The target is an Imm32 family immunity protein from Xanthomonadaceae.

Target sequence: MTEISAIVEAVKLQYGNAGGAVASFIEIRDNGHEVVVGANRAGLLQLAVDLLVLADQGVKGSHVHIDEHSNADVAERALVLRLSDANEA

Starting binder sequence: PSKLERAEIGLRRSVEEIKRGPADEPIVFEVKQMLSLIADAAPEATAERVRRSFERAFREAMAEIRPKLSADQIEDLEGAYERGLREIRRAAQ

Here is the predicted structure of the unmutated complex.
Amino acid sequence: MTEISAIVEAVKLQYGNAGGAVASFIEIRDNGHEVVVGANRAGLLQLAVDLLVLADQGVKGSHVHIDEHSNADVAERALVLRLSDANEA
Amino acid sequence: PSKLERAEIGLRRSVEEIKRGPADEPIVFEVKQMLSLIADAAPEATAERVRRSFERAFREAMAEIRPKLSADQIEDLEGAYERGLREIRRAAQ
Repeated sequence: MTEISAIVEAVKLQYGNAGGAVASFIEIRDNGHEVVVGANRAGLLQLAVDLLVLADQGVKGSHVHIDEHSNADVAERALVLRLSDANEA
Repeated sequence: PSKLERAEIGLRRSVEEIKRGPADEPIVFEVKQMLSLIADAAPEATAERVRRSFERAFREAMAEIRPKLSADQIEDLEGAYERGLREIRRAAQ
């Protein structure tokens, strides 16, 4: 188990295990000149886990979709997080 | 649609991509990510409902894509499956 994977597990426990926890909410808004990713605290933690897992376990070209068929509750535009430079690994 | 239902749809999307082309590592990573999202559907859905959906989704996905996977990819996905089951069990405690 890597140190990053241990952090991922701790974060998942925080947002998935707390009694009375608020469900994650993530929205992507596009007003034509910028894209705004808005989220409650649980949603921000979920996005952080997605980034950590991608950085820790991805290879060049690995990606995470953030849209209405994954973890966005509202998505005016699909967002893709991609690991784009495996030369550093 | 619930988070569980959305994650299941996202998994189907990844499965269809593998059926259309090669099962390269980025798309296998995406499948693992969708399995993780299904496993993470608590607290919105009960652990029992999540477990049933997770097991069904994995079984159905593998039935469709196994012919395109290498032995290493199959083992990797089975590892992701076992990790997801552990997460669901922990969430049920």

All structures and effects described here are computed predictions, not measurements, and real binding may differ.

The first design carries Ala7Ile + Gln33His. In the binder's first helix, Ala7 grazes target His69, while Gln33 in the second lies loosely against target Asp50, Val53 and Val64. The pair is predicted to improve binding and becomes the current lead. Ile7 packs against target Ser70 and His33 against Asp50 and Val64, so either may help by filling slack space.

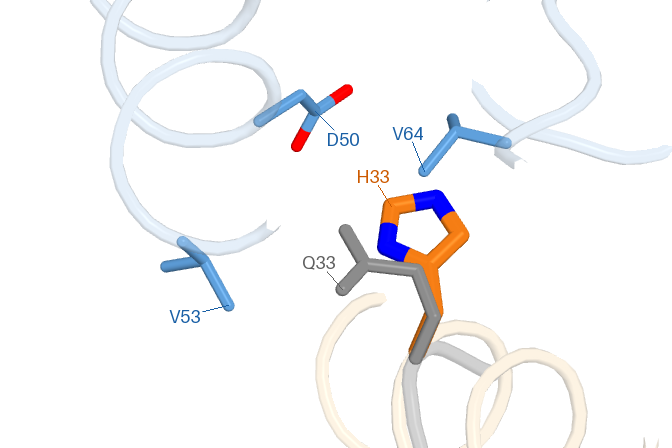
Gln33His beside target Asp50, Val53 and Val64, with the old side chain gray, the new one orange and target residues blue. Only one of the repeated predictions is pictured each time, with dashes for its possible hydrogen bonds; some don't hold up in repeat predictions, and the text doesn't count them.

Phe29Val + Pro43Tyr alters a second-helix ring lying on target Val53, Leu54, Gln57, Gly58 and Ser62, and a loop proline resting on target Ala21 and Ala23. The design underperforms badly in silico, with no reliable docking. Valine may be too short for its patch, or tyrosine too bulky for the loop.

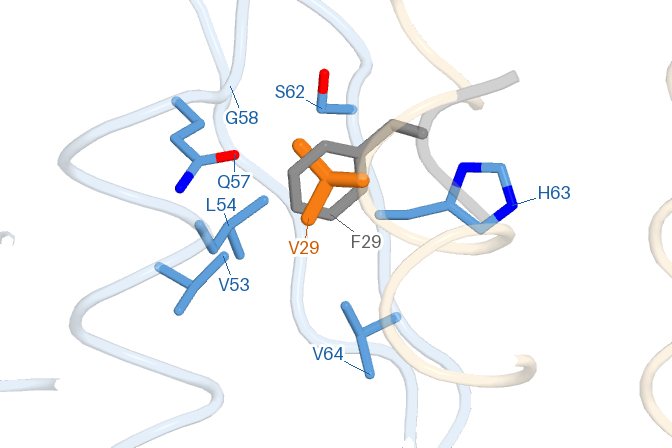
Phe29Val with target Val53, Leu54, Gln57 and their neighbors.

Phe29Arg + Asp40Tyr + Ala42Arg replaces the same ring, an aspartate paired with target Lys12, and a loop alanine skimming target Asn17. Predicted binding is severely impaired, and the binder's placement is uncertain. A charge on a partly hydrophobic patch and a lost salt bridge are both plausible causes.

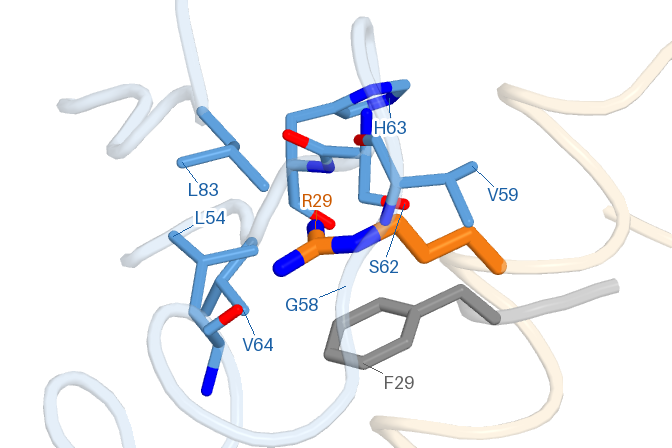
Phe29Arg, laid onto the earlier design's pose, near target Leu54, Val59, Val64 and Leu83.

In Ser2Thr + Met34Arg + Glu87Asp, binder Ser2 has no lasting contact, Met34 leans on target Ser70, and Glu87, in the fourth helix, pairs with target Lys12 close to the like-charged Glu9. This design outperforms the current lead in silico and replaces it. Arg34 hydrogen-bonds to the backbone of target His69, and binder His33 now bonds to target Asp50. These bonds may explain the gain, since Thr2 stays free and Asp87 keeps the same charged neighbors.

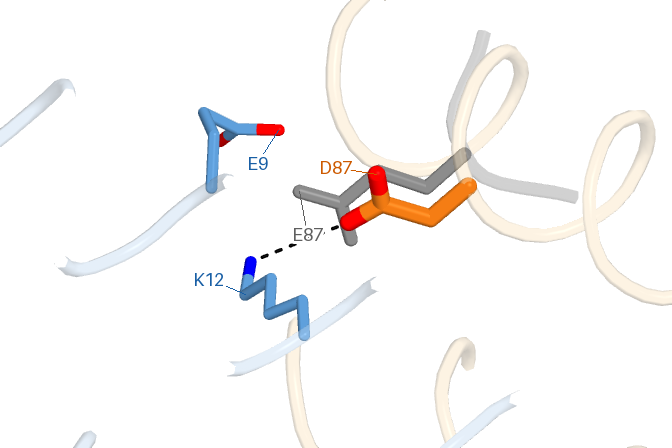
Glu87Asp with target Glu9 and Lys12.

Gly10Tyr + Asp40Asn changes a first-helix glycine that just reaches target His69 and an aspartate now hydrogen-bonded to target Tyr15. The mutations are predicted to impair binding. Tyr10 packs on target His65, His69 and Ser70, but binder Ile9 and Arg13 stop packing on His69, and Asn40 has no steady partner. The added ring may crowd out existing contacts.

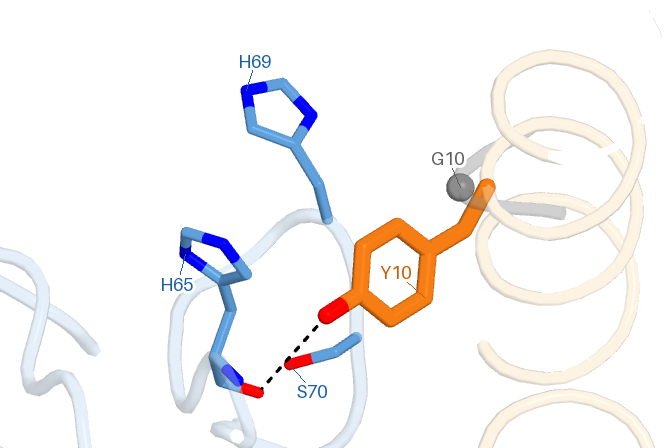
Gly10Tyr with target His65, His69 and Ser70.

Arg34Lys + Asp40Asn replaces the binder residues that bond to the target's His69 backbone and Tyr15. Predicted binding improves, making this the current lead. Lys34 packs on target Ser70 and Asn40 only brushes Tyr15, while binder Glu25, Phe29 and Glu30 gain packing on target Val59, Val64 and His63, respectively. The second helix may simply sit better. Asn40 is tolerated here, which points to Tyr10 as the previous design's problem.

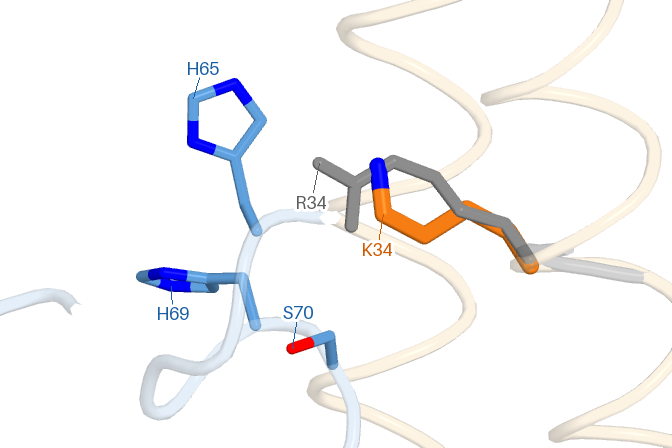
Arg34Lys with target His65, His69 and Ser70.

Phe29Met + Pro43Leu exchanges the ring on the target's Leu54 patch and the proline on target Ala21, Val22 and Ala23. In silico, the design falls far behind and yields no trustworthy complex. Both replacements are hydrophobic, so shape or flexibility may be at fault.

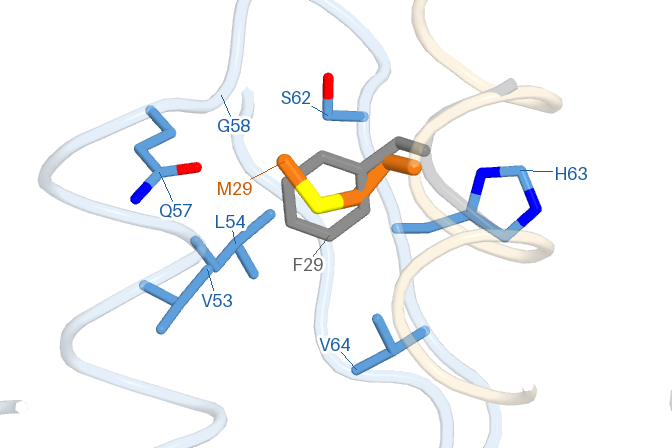
Phe29Met with target Val53, Leu54, Gln57 and Val64.

Lys3Leu + Ile7Val alters the first helix, where Lys3 hydrogen-bonds to target Ser24 and the Asn71 backbone and forms a salt bridge with Asp73, and Ile7 rests on target Ser70. The result underperforms in silico. Val7 still packs on Ser70, but Leu3 only grazes Ser70 and Asn71. Losing the lysine's polar network is the likelier cost, even though binder Arg6 takes over the bridge to Asp73.

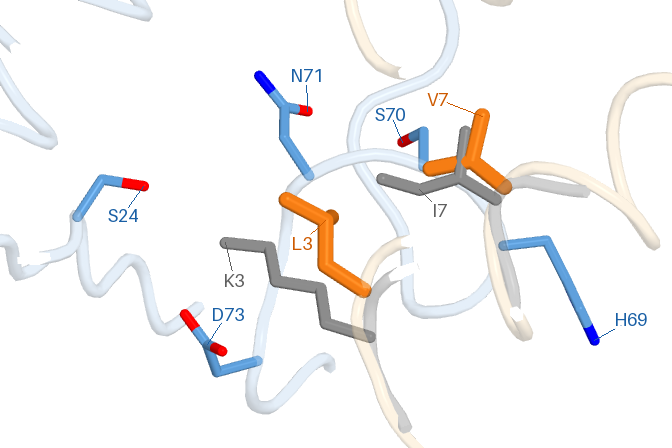
Lys3Leu + Ile7Val with target Ser24, Ser70, Asn71 and Asp73.

Pro43Leu + Thr46Asp changes the proline on target residues 21 to 23 and a loop threonine with no steady contact. Predicted binding is essentially unchanged, and the current lead stays. Leu43 packs on target Tyr15, binder Glu44 picks up target Ala23, and Asp46 remains free. The loop seems adaptable, suggesting that Met29 drove the earlier loss with Phe29Met + Pro43Leu.

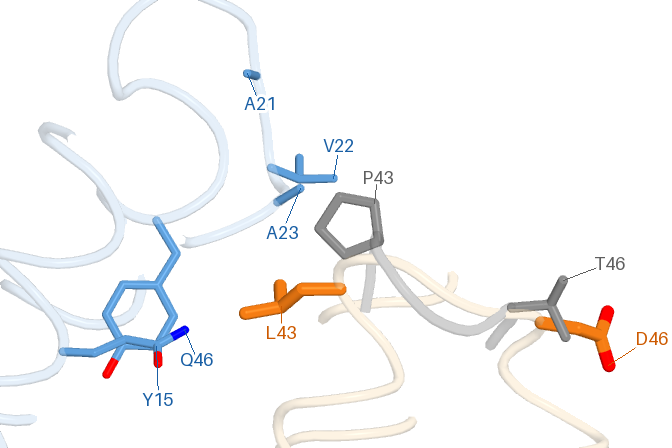
Pro43Leu + Thr46Asp with target Tyr15, Ala21, Val22, Ala23 and Gln46.

Phe29Trp + Arg86Gln enlarges the ring on the Leu54 patch and replaces a fourth-helix arginine paired with target Glu9. This is predicted to impair binding. Trp29 covers much the same surface but misses target Val64, binder Pro26 leaves target Ser62, and Gln86 finds no partner. Either excess bulk or the missing salt bridge could be responsible.

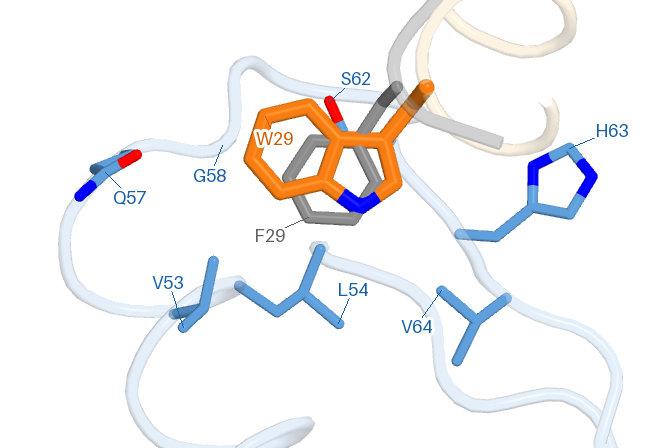
Phe29Trp with target Val53, Leu54, Ser62 and Val64.

Ser14Val + Phe29Leu combines a first-helix position lacking steady target contact with another change to that ring. The design outperforms the current lead in silico and takes its place. Leu29 packs only on target Leu54, but binder Pro26 gains target Val59 and binder Lys32 hydrogen-bonds to target Gln57. Leucine, longer than valine and less flexible than methionine, may fill the site while letting its neighbors approach. Val14 makes no lasting contact, though an indirect contribution is possible.

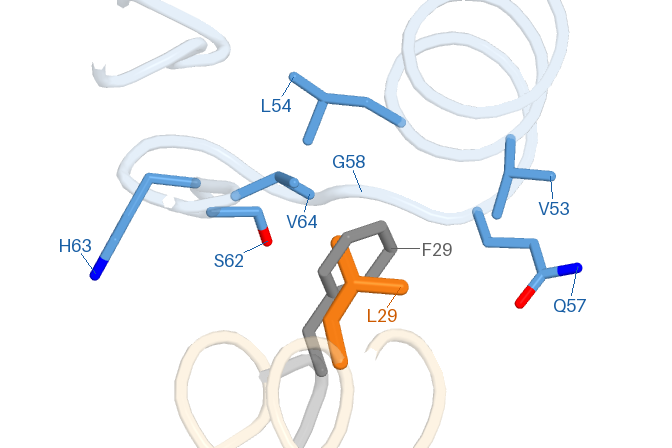
Phe29Leu with target Leu54, Gln57 and surrounding residues.

Arg6Ser + Pro26Ala + Lys34His alters binder residues that engage, in turn, target Glu68 and His69, target Val59, Gly61 and Ser62, and target Ser70. Predicted binding drops sharply. His34 bonds to the His69 backbone, but Ser6 and Ala26 hardly reach the target. Shrinking side chains on both helices probably removes too much support.

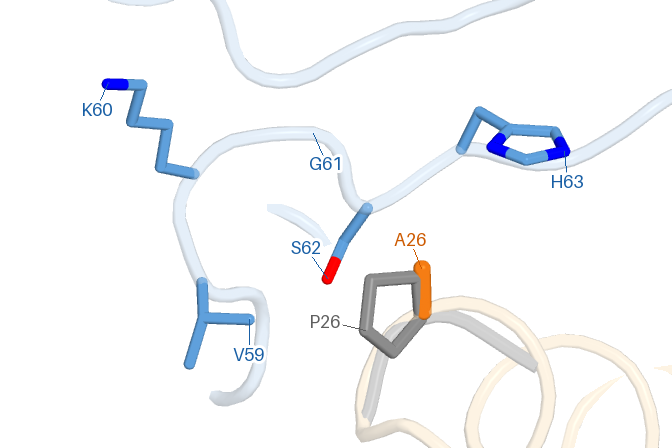
Pro26Ala with target Val59, Gly61, Ser62 and His63.

Gly10Trp + Glu30Gly changes the glycine beside target His69 and a glutamate that hydrogen-bonds to target His63 and His65. The design underperforms heavily in silico, without a dependable binding arrangement. Tryptophan may crowd the site, as tyrosine seemed to, while glycine gives up the histidine bonds and could loosen the helix.

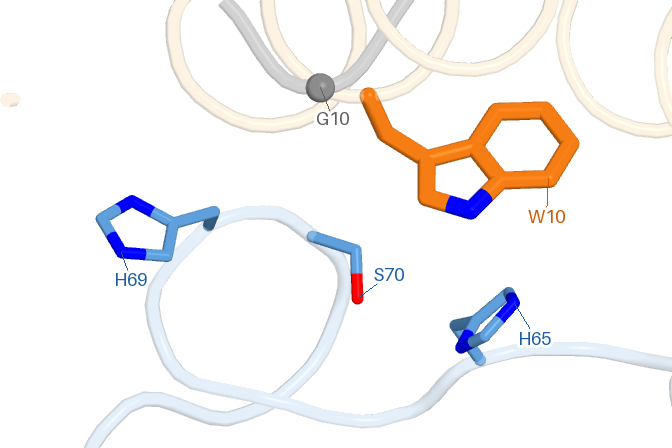
Gly10Trp with target His65, His69 and Ser70.

In Ile7Ser + Arg13Gln, the original isoleucine packs on target Ser70 and the arginine both packs on and bonds to target His69. The pair is predicted to impair binding greatly. Ser7 makes only glancing contact, and Gln13 keeps the packing without the bond. Both changes probably weaken the first helix's hold on this target loop.

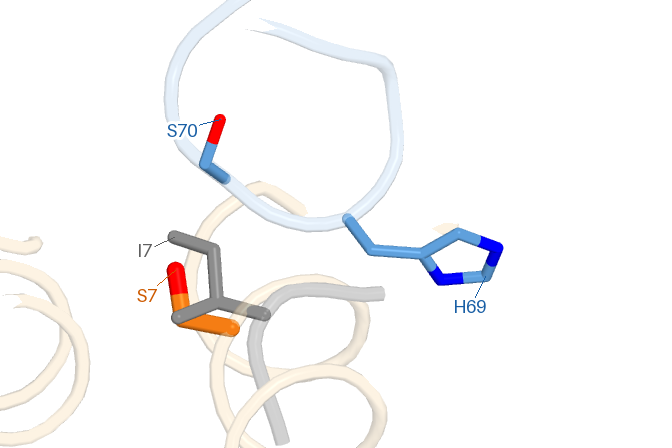
Ile7Ser with target His69 and Ser70.

Ile9Val + Leu37Gln modifies a first-helix residue on target His69 and a second-helix leucine on target Gln46, Ser70 and Asn71. In silico, it performs much worse than the current lead. Val9 retains His69, while Gln37 loses Gln46. A polar amide may substitute poorly for leucine here, although the modest contact changes do not fully explain so large a drop.

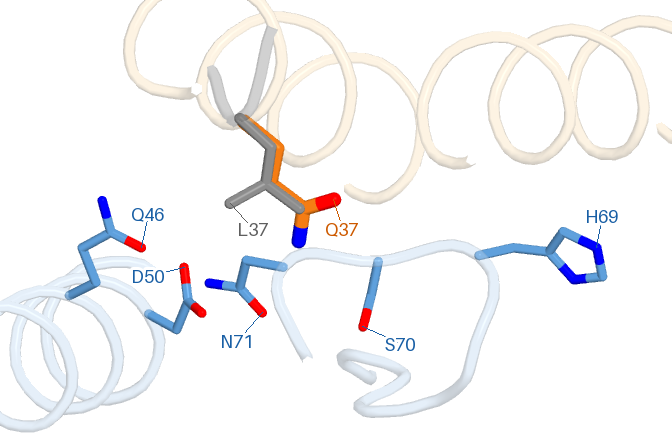
Leu37Gln with target Gln46, Ser70 and Asn71.

Lys3Leu + Pro26Glu replaces the lysine linking target Ser24, Asn71 and Asp73 and the proline on target Val59, Gly61 and Ser62. A large loss of binding is predicted. Leu3 merely brushes target Ser70, Glu26 loses Val59, and binder Glu30 no longer bonds to target His63. The drop exceeds that of Lys3Leu + Ile7Val, suggesting that glutamate adds its own cost.

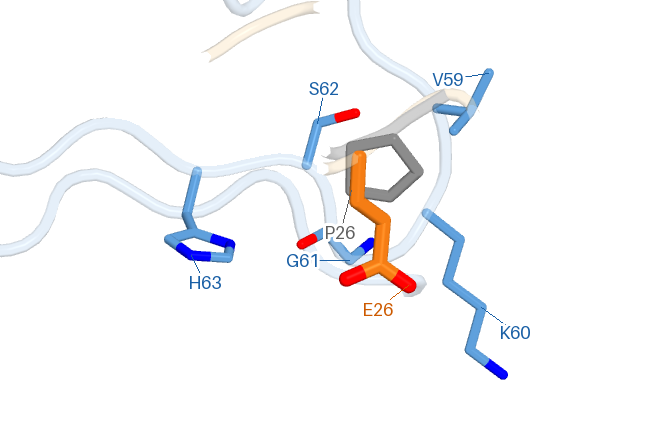
Pro26Glu with target Val59, Gly61, Ser62 and His63.

The best design overall is the one that introduced Ser14Val + Phe29Leu. It carries Ser2Thr + Ala7Ile + Ser14Val + Phe29Leu + Gln33His + Met34Lys + Asp40Asn + Glu87Asp, has a confidently modelled interface, and far outperforms the starting binder in silico.

Final binder sequence: PTKLERIEIGLRRVVEEIKRGPADEPIVLEVKHKLSLIANAAPEATAERVRRSFERAFREAMAEIRPKLSADQIEDLEGAYERGLRDIRRAAQ

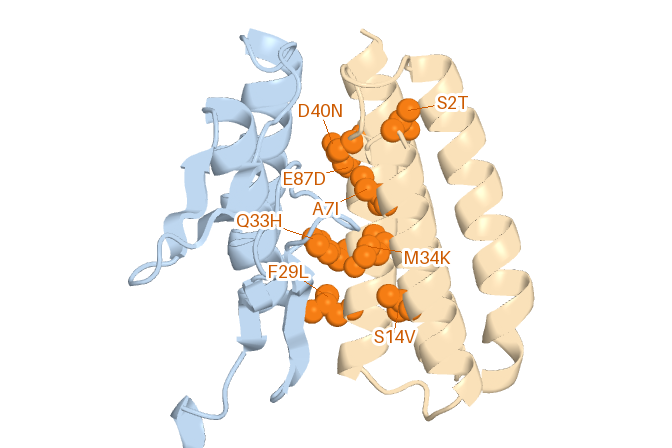
The final complex, with the target pale blue, the binder pale orange and side chains that differ from the start as orange spheres.

The predictions favor a binder that holds the target's loop from Glu68 to Asp73 with long, basic side chains at positions 3, 6 and 13 and hydrophobic ones at 7, 9 and 37, keeping glycine at 10. Along the second helix, they favor Pro26 against target Val59, Leu29 against Leu54, Glu30 bonding to His63 and His65, His33 bonding to Asp50, and Lys34 against Ser70. Binder Arg86, Arg90 and Asp87 complement target Glu9 and Lys12.

Because mutations came in groups, individual preferences remain inferences. The predictions argue against large rings at binder position 10, leucine at 3, shorter polar residues at 6, 7 or 13, glutamine at 37, and replacing Pro26 or Glu30. At 29, hydrophobicity alone appears insufficient: designs with leucine or phenylalanine fare better than those with valine, methionine or tryptophan, and arginine also fares poorly.